# An antibody Fv against ribosomal protein uL23

An aspartate two residues from the C terminus stands out on this target, the large ribosomal subunit protein uL23 from Phycisphaeraceae. It sits in an acidic tail that, with a helix end and its adjoining loop, forms the site for an antibody Fv. Every structure and binding outcome here is computed, with no measurement behind it.

Target: MLDATQIIKRPIITEKTTWEAGSRNRYAFEIHKDATKPQVAASIAKLYGVRVESVATMNRKGEAKRNRYGTTTTPTVKRAIVQLHAEDSIDLY

Starting Fv: VH: EVQLVESGGGLVQPKGSLKLSCAASGFIFSAFKMNWVRQAPGKGLEWVARIRTKSHSYVTYYADSVKDRFTISRDDSQSMLYLQMNNLKTEDTAMYYCVRNPFAYWGQGTSVTVSS VL: DIQMTQSPASLSASVGETVTITCRASGNIGKELAWFQQKQGKSPQLLVYNANKLADGVPSRFSGSGSGTQYSLKINSLQPEDFGSYYCQHDDSSSVTFGGGTKLEIK

Predicted starting complex, target first:
């Protein structure tokens, strides 16, 4: 069974995710590739001491990059979008 | 389980100083705005101060009644919130609560009495 | 800064009655208003947020309403555990204001 710190890797901070956090109480995280929605919800609740209303997960495909030997692709990243109960708010974005 | 435990209250003379502490557990403390709220005996609630996270440069806000006398601070590595109170007045006598934003989790409070 | 005027300051009522507590803001606060309950000797507890949304575990006999500058908390069919003090609150991010409170006592 994966530990909560193995399931939730880091917050994903962009202009869009910052706006979503402030406007919608929705938070983007990079998650373990094998993490399920229930595992993400339980892990966020345990780590941050918050109530999770919903989770959406998605894979973000890597970007193609050119180097002197040819084209490579950065790794696929699994993301979760976590909706918190309105009584809980994270101030990382 | 989210827990907030205040300490450092006591009896102090006017113009004295006192530093309150709040030990946080059960959540990633560094991810949350934190507040102090006080309540004078038999009176209503009064917000005192707020501090944001490192992501927002630890910006602080104060009620006019305590501005320039009180300083809110935090130590994220130890999950501690502080309130340094200087030049204390009798009207600062109150129960002081540590509160996680947005105001759903409150400590039990620590009592401060400012009296001659 | 927004000022919050709460009325009445005290109120006596019997179990089973319905009561209403009001809170007036000195300017439009756009439903950014919360209600708190504080029982004797305890820390405050959130009842209502965003003017009309019940916090987790709050009985449906509580309801919040209002917009602009006028807000109300209604308690239907009072129960013995509802007696205590009630506070409205506005939070505009840089400043937080509580109403003066309403002490609800058993008649």
């Amino acid at each position: 069974m994966l530990d909560a710190t193995q399931i939730i890797k880091r917050p994903i901070i962009t202009e869009k995710t910052t706006w979503e956090a402030g406007s919608r109480n929705r938070y983007a995280f990079e998650i373990h590739k094998d993490a399920t929605k229930p595992q993400v919800a339980a892990s966020i609740a345990k780590l941050y001491g918050v109530r999770v209303e919903s989770v959406a997960t998605m894979n973000r495909k890597g970007e193609a990059k050119r180097n002197r030997y040819g084209t490579t692709t950065t790794p696929t990243v699994k993301r979760a979008i976590v909706q918190l109960h309105a009584e809980d708010s994270i101030d990382l974005y | 389980e989210v827990q907030l435990v205040e300490s450092g209250g006591g009896l102090v003379q006017p113009k004295g100083s006192l530093k309150l502490s709040c030990a946080a557990s059960g959540f990633i403390f560094s991810a949350f705005k934190m507040n102090w709220v006080r309540q004078a005996p038999g009176k209503g609630l009064e917000w005192v101060a707020r501090i944001r996270t490192k992501s927002h440069s630890y910006v602080t806000y104060y009620a006019d009644s305590v501005k320039d006398r009180f300083t809110i601070s935090r130590d994220d590595s130890q999950s501690m919130l502080y309130l340094q109170m200087n030049n204390l007045k009798t009207e600062d006598t109150a129960m002081y609560y540590c509160v996680r934003n947005p105001f759903a989790y409150w400590g039990q409070g620590t009592s401060v009495t400012v009296s001659s | 800064d927004i000022q919050m005027t709460q009325s009445p300051a005290s109120l006596s009522a019997s179990v089973g009655e319905t009561v209403t507590i009001t809170c007036r803001a000195s300017g439009n606060i756009g439903k950014e208003l919360a209600w708190f309950q504080q029982k004797q000797g305890k820390s405050p507890q959130l009842l209502v947020y965003n003017a009309n949304k019940l916090a987790d575990g709050v009985p449906s006999r509580f309801s919040g309403s209002g917009s602009g500058t006028q807000y109300s908390l209604k308690i239907n069919s009072l129960q013995p555990e509802d007696f205590g003090s009630y506070y409205c609150q506005h939070d505009d991010s840089s400043s937080v204001t509580f109403g003066g409170g309403t002490k609800l006592e058993i008649k």

Numbering runs sequentially along each chain, not by an antibody scheme. Binder residues are labelled heavy or light, and unlabelled residues belong to the target. Initially, CDR-H1 lies against L47 and Y48, CDR-H2 surrounds the aspartate, D91, and CDR-H3 and the light chain meet A86 through S89. Each design is compared with the baseline, the best design so far.

## Heavy Y105F

Heavy Y105, in CDR-H3, only grazes G49, R51 and D88. With Y105F, predicted affinity falls. The complex cannot be placed reliably, but since only a hydroxyl is removed, a polar group may be useful near these charges.

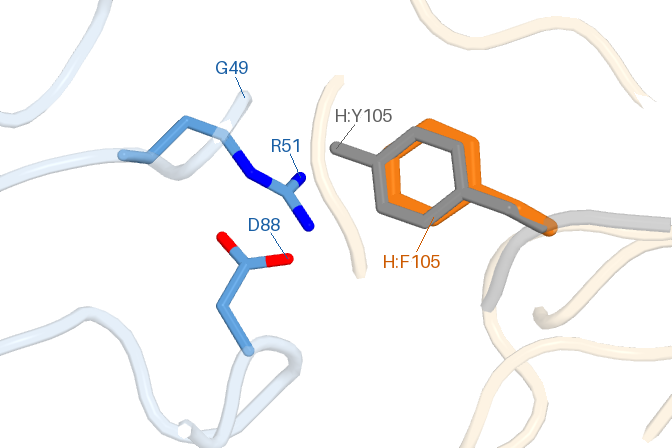
Heavy Y105F near G49, R51 and D88, with the old side chain gray, the new one orange and target residues blue. Dashes in these pictures mark polar contacts in a single prediction; the description keeps to bonds found in a majority of the models.

## Heavy F32S

Heavy F32, in CDR-H1, rests against Y48, V50, S89 and I90. The serine variant behaves as a compromised binder in the model. Its pose is uncertain; serine is probably too small and polar to cover this largely hydrophobic patch.

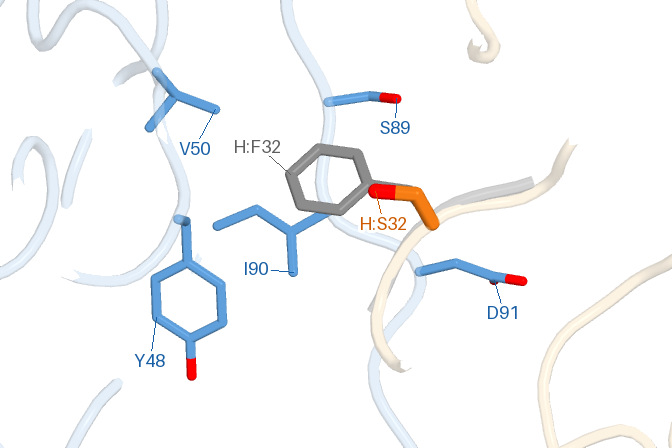
Heavy F32S beside Y48, V50, S89 and I90.

## Heavy F32M

Methionine now replaces the same ring on that patch. In silico, this looks like an upgrade, and it becomes the baseline. Heavy M32 keeps only Y48 and I90, while heavy Y105 gains a hydrogen bond to D88 and heavy P102 loses touch with S89. A flexible hydrophobic chain may fit more comfortably than a rigid ring.

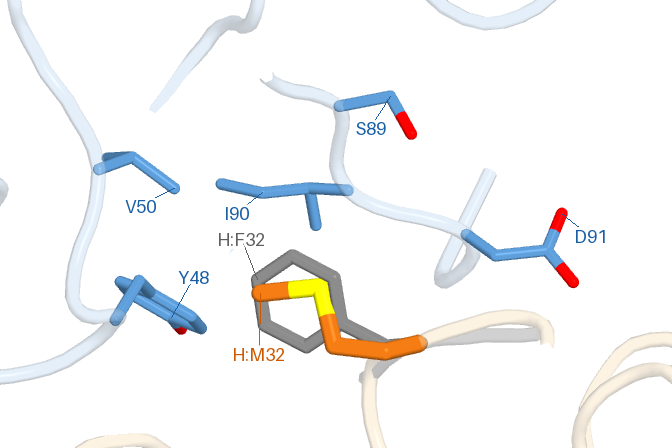
Heavy F32M beside Y48, V50, S89 and I90.

## Heavy K33Y

Heavy K33, in CDR-H1, lies against D91. Once tyrosine is introduced, the Fv is predicted to bind far more weakly. No dependable pose emerges. Losing a positive charge near the aspartate could matter, as could crowding by the ring.

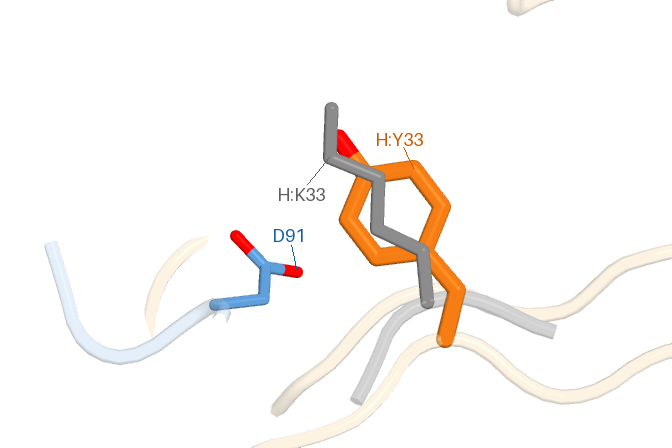
Heavy K33Y next to D91.

## Heavy M32T

Heavy M32 spans Y48 and I90. With threonine there, predicted affinity drops sharply. The model settles on no clear arrangement, and I suspect that threonine, like serine, lacks the hydrophobic reach.

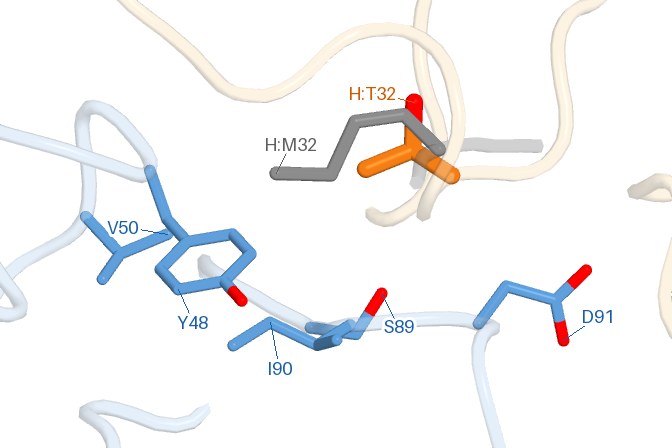
Heavy M32T laid onto the earlier pose, with Y48, V50 and I90.

## Heavy R100Y

Heavy R100, in CDR-H3, forms a salt bridge with D88 and a hydrogen bond to the G49 backbone. The tyrosine variant is modelled as a badly compromised binder. Its placement is unresolved, but a neutral phenol is unlikely to replace a guanidinium that serves both partners.

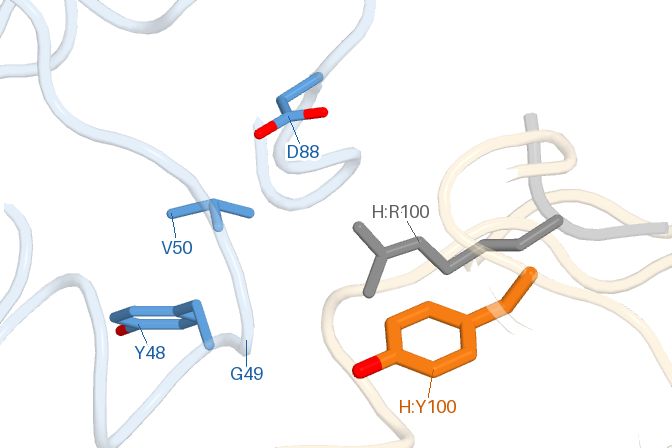
Heavy R100Y near G49 and D88.

## Light D56Q

Light D56, in CDR-L2, makes a salt bridge with R51 and a backbone hydrogen bond to E87. Computationally, glutamine looks like an improvement, and it is carried forward. It hydrogen-bonds to R51 and keeps the backbone bond, though heavy Y105 loses its bond to D88. Removing a negative charge near the acidic tail plausibly outweighs the lost salt bridge.

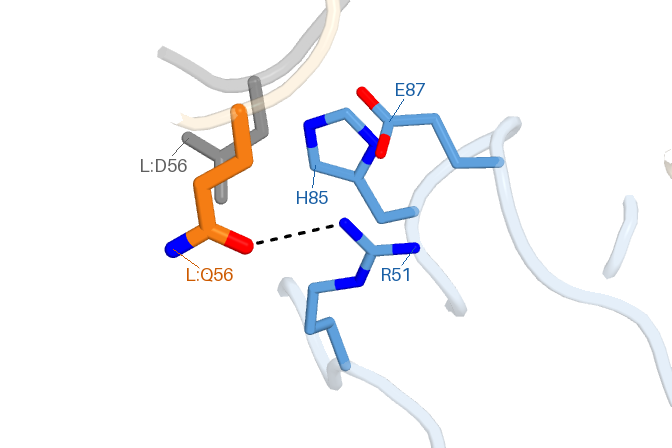
Light D56Q with R51, H85 and E87.

## Heavy S30F

Heavy S30, in CDR-H1, just brushes L92. With phenylalanine in place, the Fv becomes a much weaker binder in the prediction. The ring does settle against L92, so the contacts do not explain the loss; its bulk may strain the loop.

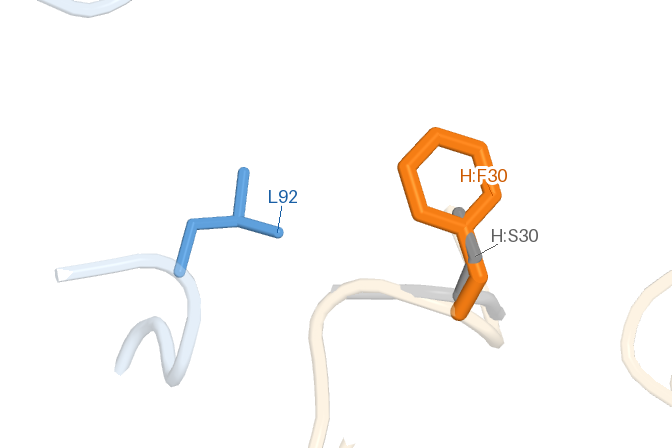
Heavy S30F beside L92.

## Heavy Y105H

Heavy Y105 is again only skimming G49, R51 and D88. With histidine, predicted affinity rises, and the swap joins the baseline. Heavy H105 hydrogen-bonds to D88. Taken with the phenylalanine result, this suggests the position benefits from a well-placed donor.

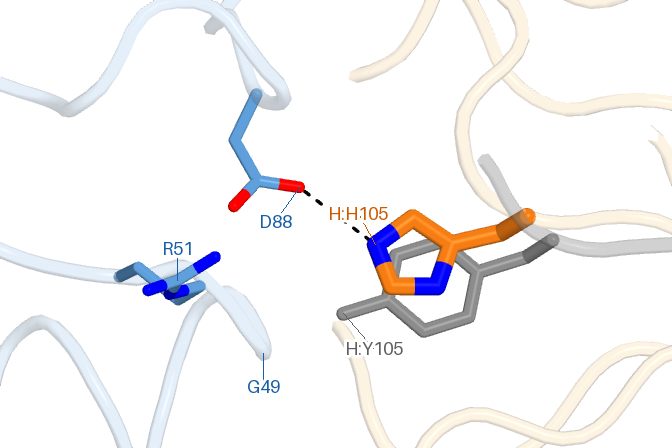
Heavy Y105H near G49, R51 and D88.

## Heavy G26D/T53A and light Q56V

Heavy G26, in CDR-H1, hardly reaches K46 and G49. Heavy T53, in CDR-H2, bonds to D91 through both backbone and side chain, and light Q56 bonds to R51. The combined variant behaves as a poorer binder in the model.

Heavy D26 stays peripheral, and light V56 lies against R51 and E87 with a backbone bond to E87. Heavy A53 retains its backbone bond but loses the hydroxyl's bonds, although heavy S55 gains one to the D91 backbone. The missing hydroxyl is a plausible culprit, but no swap is isolated.

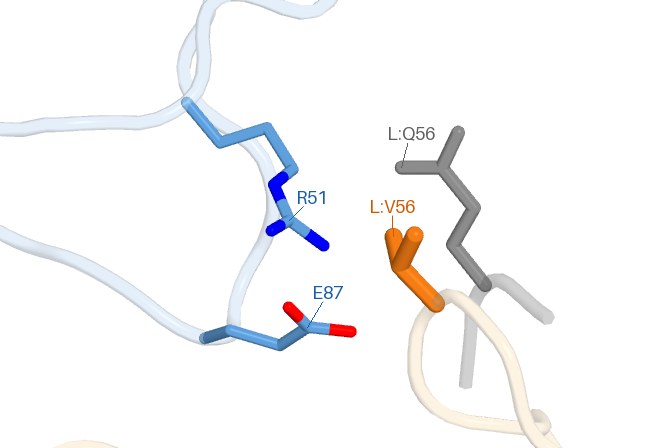
Light Q56V with R51 and E87, the old binder laid onto the new pose.

## Heavy T53K

Heavy T53 sits closely against D91, bonding to its carboxylate and backbone. In silico, lysine looks like a severe downgrade. No trustworthy pose results. Despite its complementary charge, lysine is probably too long to reproduce the short-range bonds of a hydroxyl.

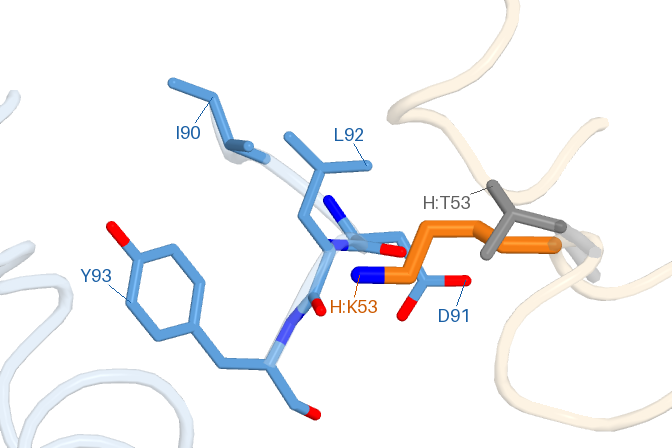
Heavy T53K laid onto the earlier pose, with I90, D91, L92 and Y93.

## Heavy A31K/R100Q and light Q56A

Heavy A31, in CDR-H1, nestles against Y48 and L92 and pairs backbones with D91. Heavy R100 holds D88 and the Y48 and G49 backbones, while light Q56 bonds to R51. Once all three change, the Fv is expected to bind far more weakly. The geometry is uncertain. Crowding at heavy 31 and loss of the arginine's salt bridge are both candidates, and they cannot be separated here.

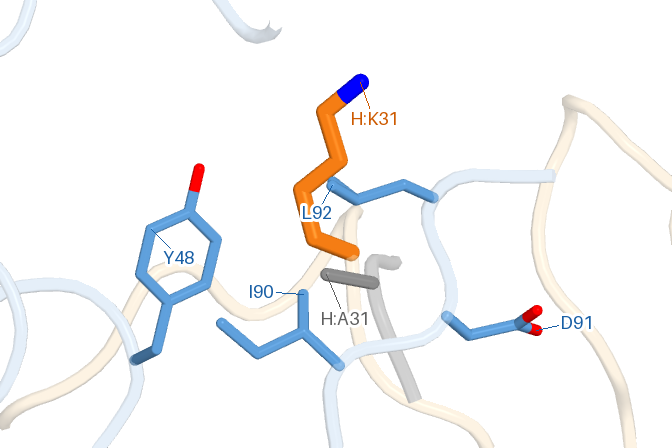
Heavy A31K among Y48, I90, D91 and L92.

## Heavy M32S

Serine now replaces heavy M32, which contacts Y48 and I90. Predicted affinity falls steeply. Again the pose is undetermined, consistent with short polar residues leaving this patch uncovered.

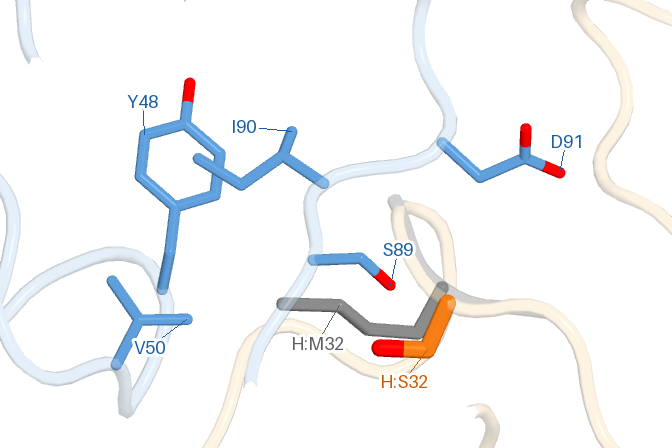
Heavy M32S beside Y48, V50 and I90.

## Heavy T53S/P102N and light Q56D

Heavy T53 bonds to D91, heavy P102 in CDR-H3 leans on E87 and D88, and light Q56 bonds to R51. This variant is modelled as a compromised binder.

Heavy S53 preserves the threonine's contacts, and heavy N102 bonds to the A86 and D88 backbones. Light D56 now bonds to H85 but lies near the like charge of E53, and heavy H56 loses its bond to D91. Either repulsion or that lost bond could contribute, though the individual effects are unknown.

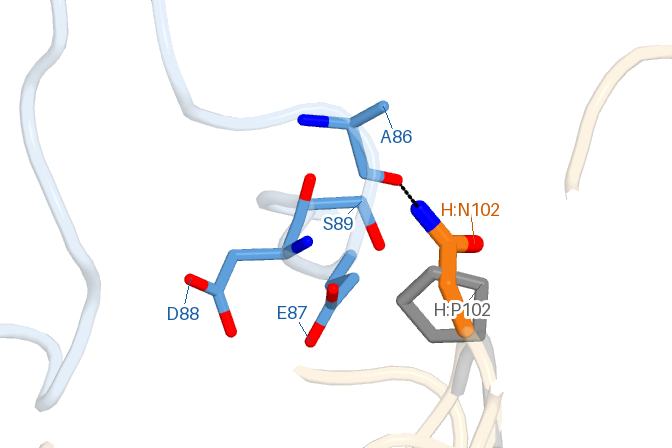
Heavy P102N with A86, E87, D88 and S89.

## Heavy S30G/P102K and light Q56W

Heavy S30 grazes L92, heavy P102 rests on E87 and D88, and light Q56 bonds to R51. In the calculation the trio looks like an upgrade, and all three enter the baseline.

Heavy G30 remains marginal to L92, heavy K102 lies along E87 and S89, and light W56 rests on R51 with a backbone bond to E87. Lysine may complement the acidic tail even without a salt bridge, and an indole suits an arginine, but the credit is shared.

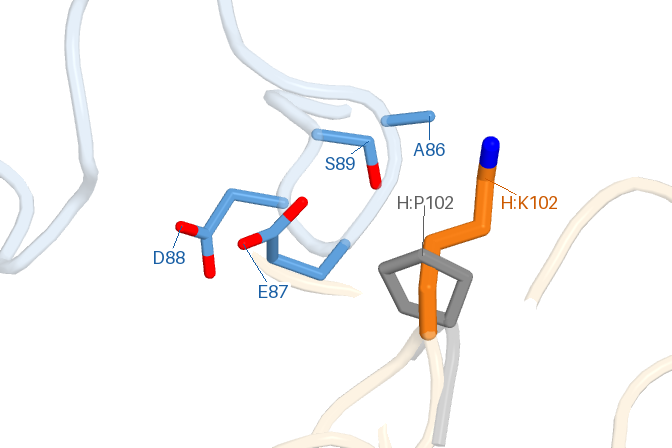
Heavy P102K with A86, E87, D88 and S89.

## Heavy A31V

Heavy A31 fits against Y48 and L92, its backbone bonded to that of D91. Once valine is introduced, the Fv becomes a far weaker predicted binder.

Valine keeps those contacts and adds I90. Heavy N101 gains a bond to S89, and heavy S55 trades packing on L92 for Y93 while bonding to the D91 backbone. However, heavy T53 loses its backbone bond to D91, and heavy H56 no longer packs there. The extra bulk seems to shift the tail against CDR-H2.

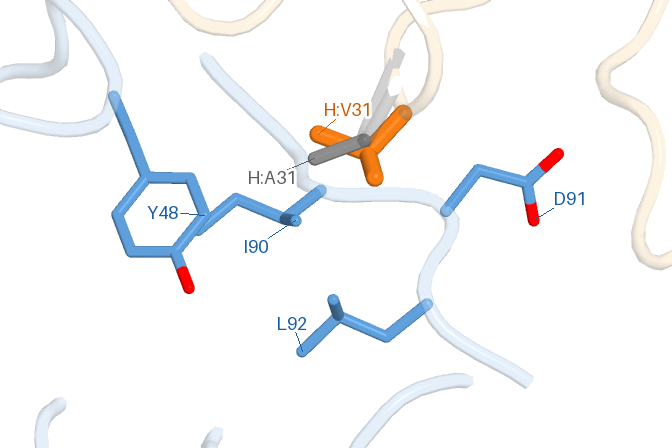
Heavy A31V among Y48, I90, D91 and L92.

## Heavy K102T

Heavy K102 runs along E87 and S89. With threonine, computed affinity falls. The new residue hydrogen-bonds to the A86 and E87 backbones, yet this apparently cannot replace lysine's charge or reach.

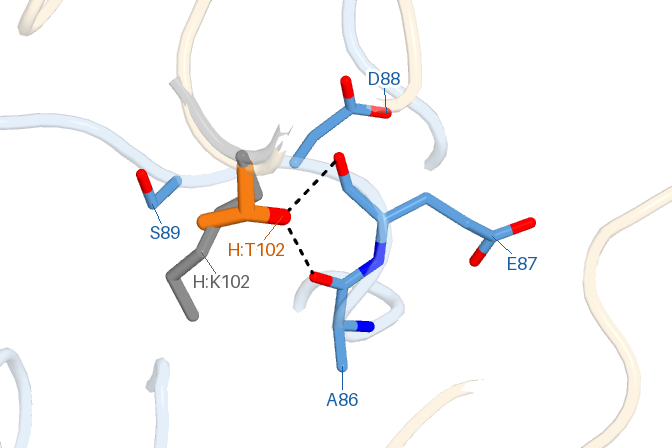
Heavy K102T with A86, E87, D88 and S89.

## What the target wants

The best design carries heavy S30G/F32M/P102K/Y105H and light D56W. It is predicted to bind far better than the starting Fv, with a confidently modelled interface.

Final Fv: VH: EVQLVESGGGLVQPKGSLKLSCAASGFIFGAMKMNWVRQAPGKGLEWVARIRTKSHSYVTYYADSVKDRFTISRDDSQSMLYLQMNNLKTEDTAMYYCVRNKFAHWGQGTSVTVSS VL: DIQMTQSPASLSASVGETVTITCRASGNIGKELAWFQQKQGKSPQLLVYNANKLAWGVPSRFSGSGSGTQYSLKINSLQPEDFGSYYCQHDDSSSVTFGGGTKLEIK

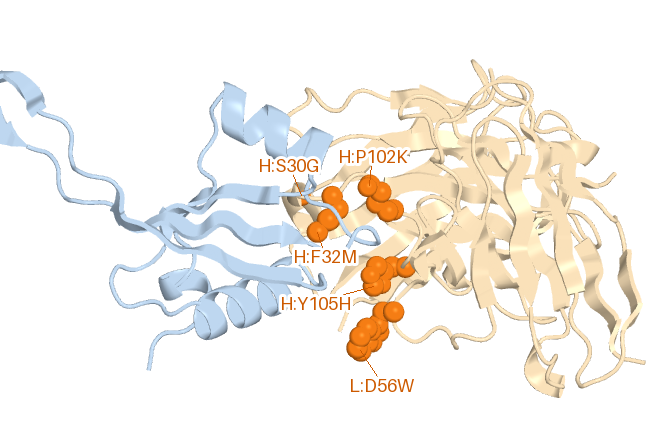
The final complex, with the target pale blue, the binder pale orange and side chains that differ from the start as orange spheres.

The predictions favor a close polar fit around D91, supplied by heavy K33, R52, H56 and a short hydroxyl residue at heavy 53. Beside it, Y48 and I90 prefer a long hydrophobic side chain at heavy 32, with methionine the best tried, while heavy I28 pairs backbones with L47. Heavy 30 and 31 do best kept small.

Along E87 and D88, the models favor positive charge and hydrogen-bond donors: arginine at heavy 100, lysine at heavy 102 and histidine at heavy 105. Opposite R51, light 56 does best neutral, as glutamine or, in combination, tryptophan.

They disfavor short polar residues on the hydrophobic patch, added bulk around D91 and L92, and an acid at light 56. An extra contact is no guarantee of a predicted gain, particularly if it disturbs the bonds to D91.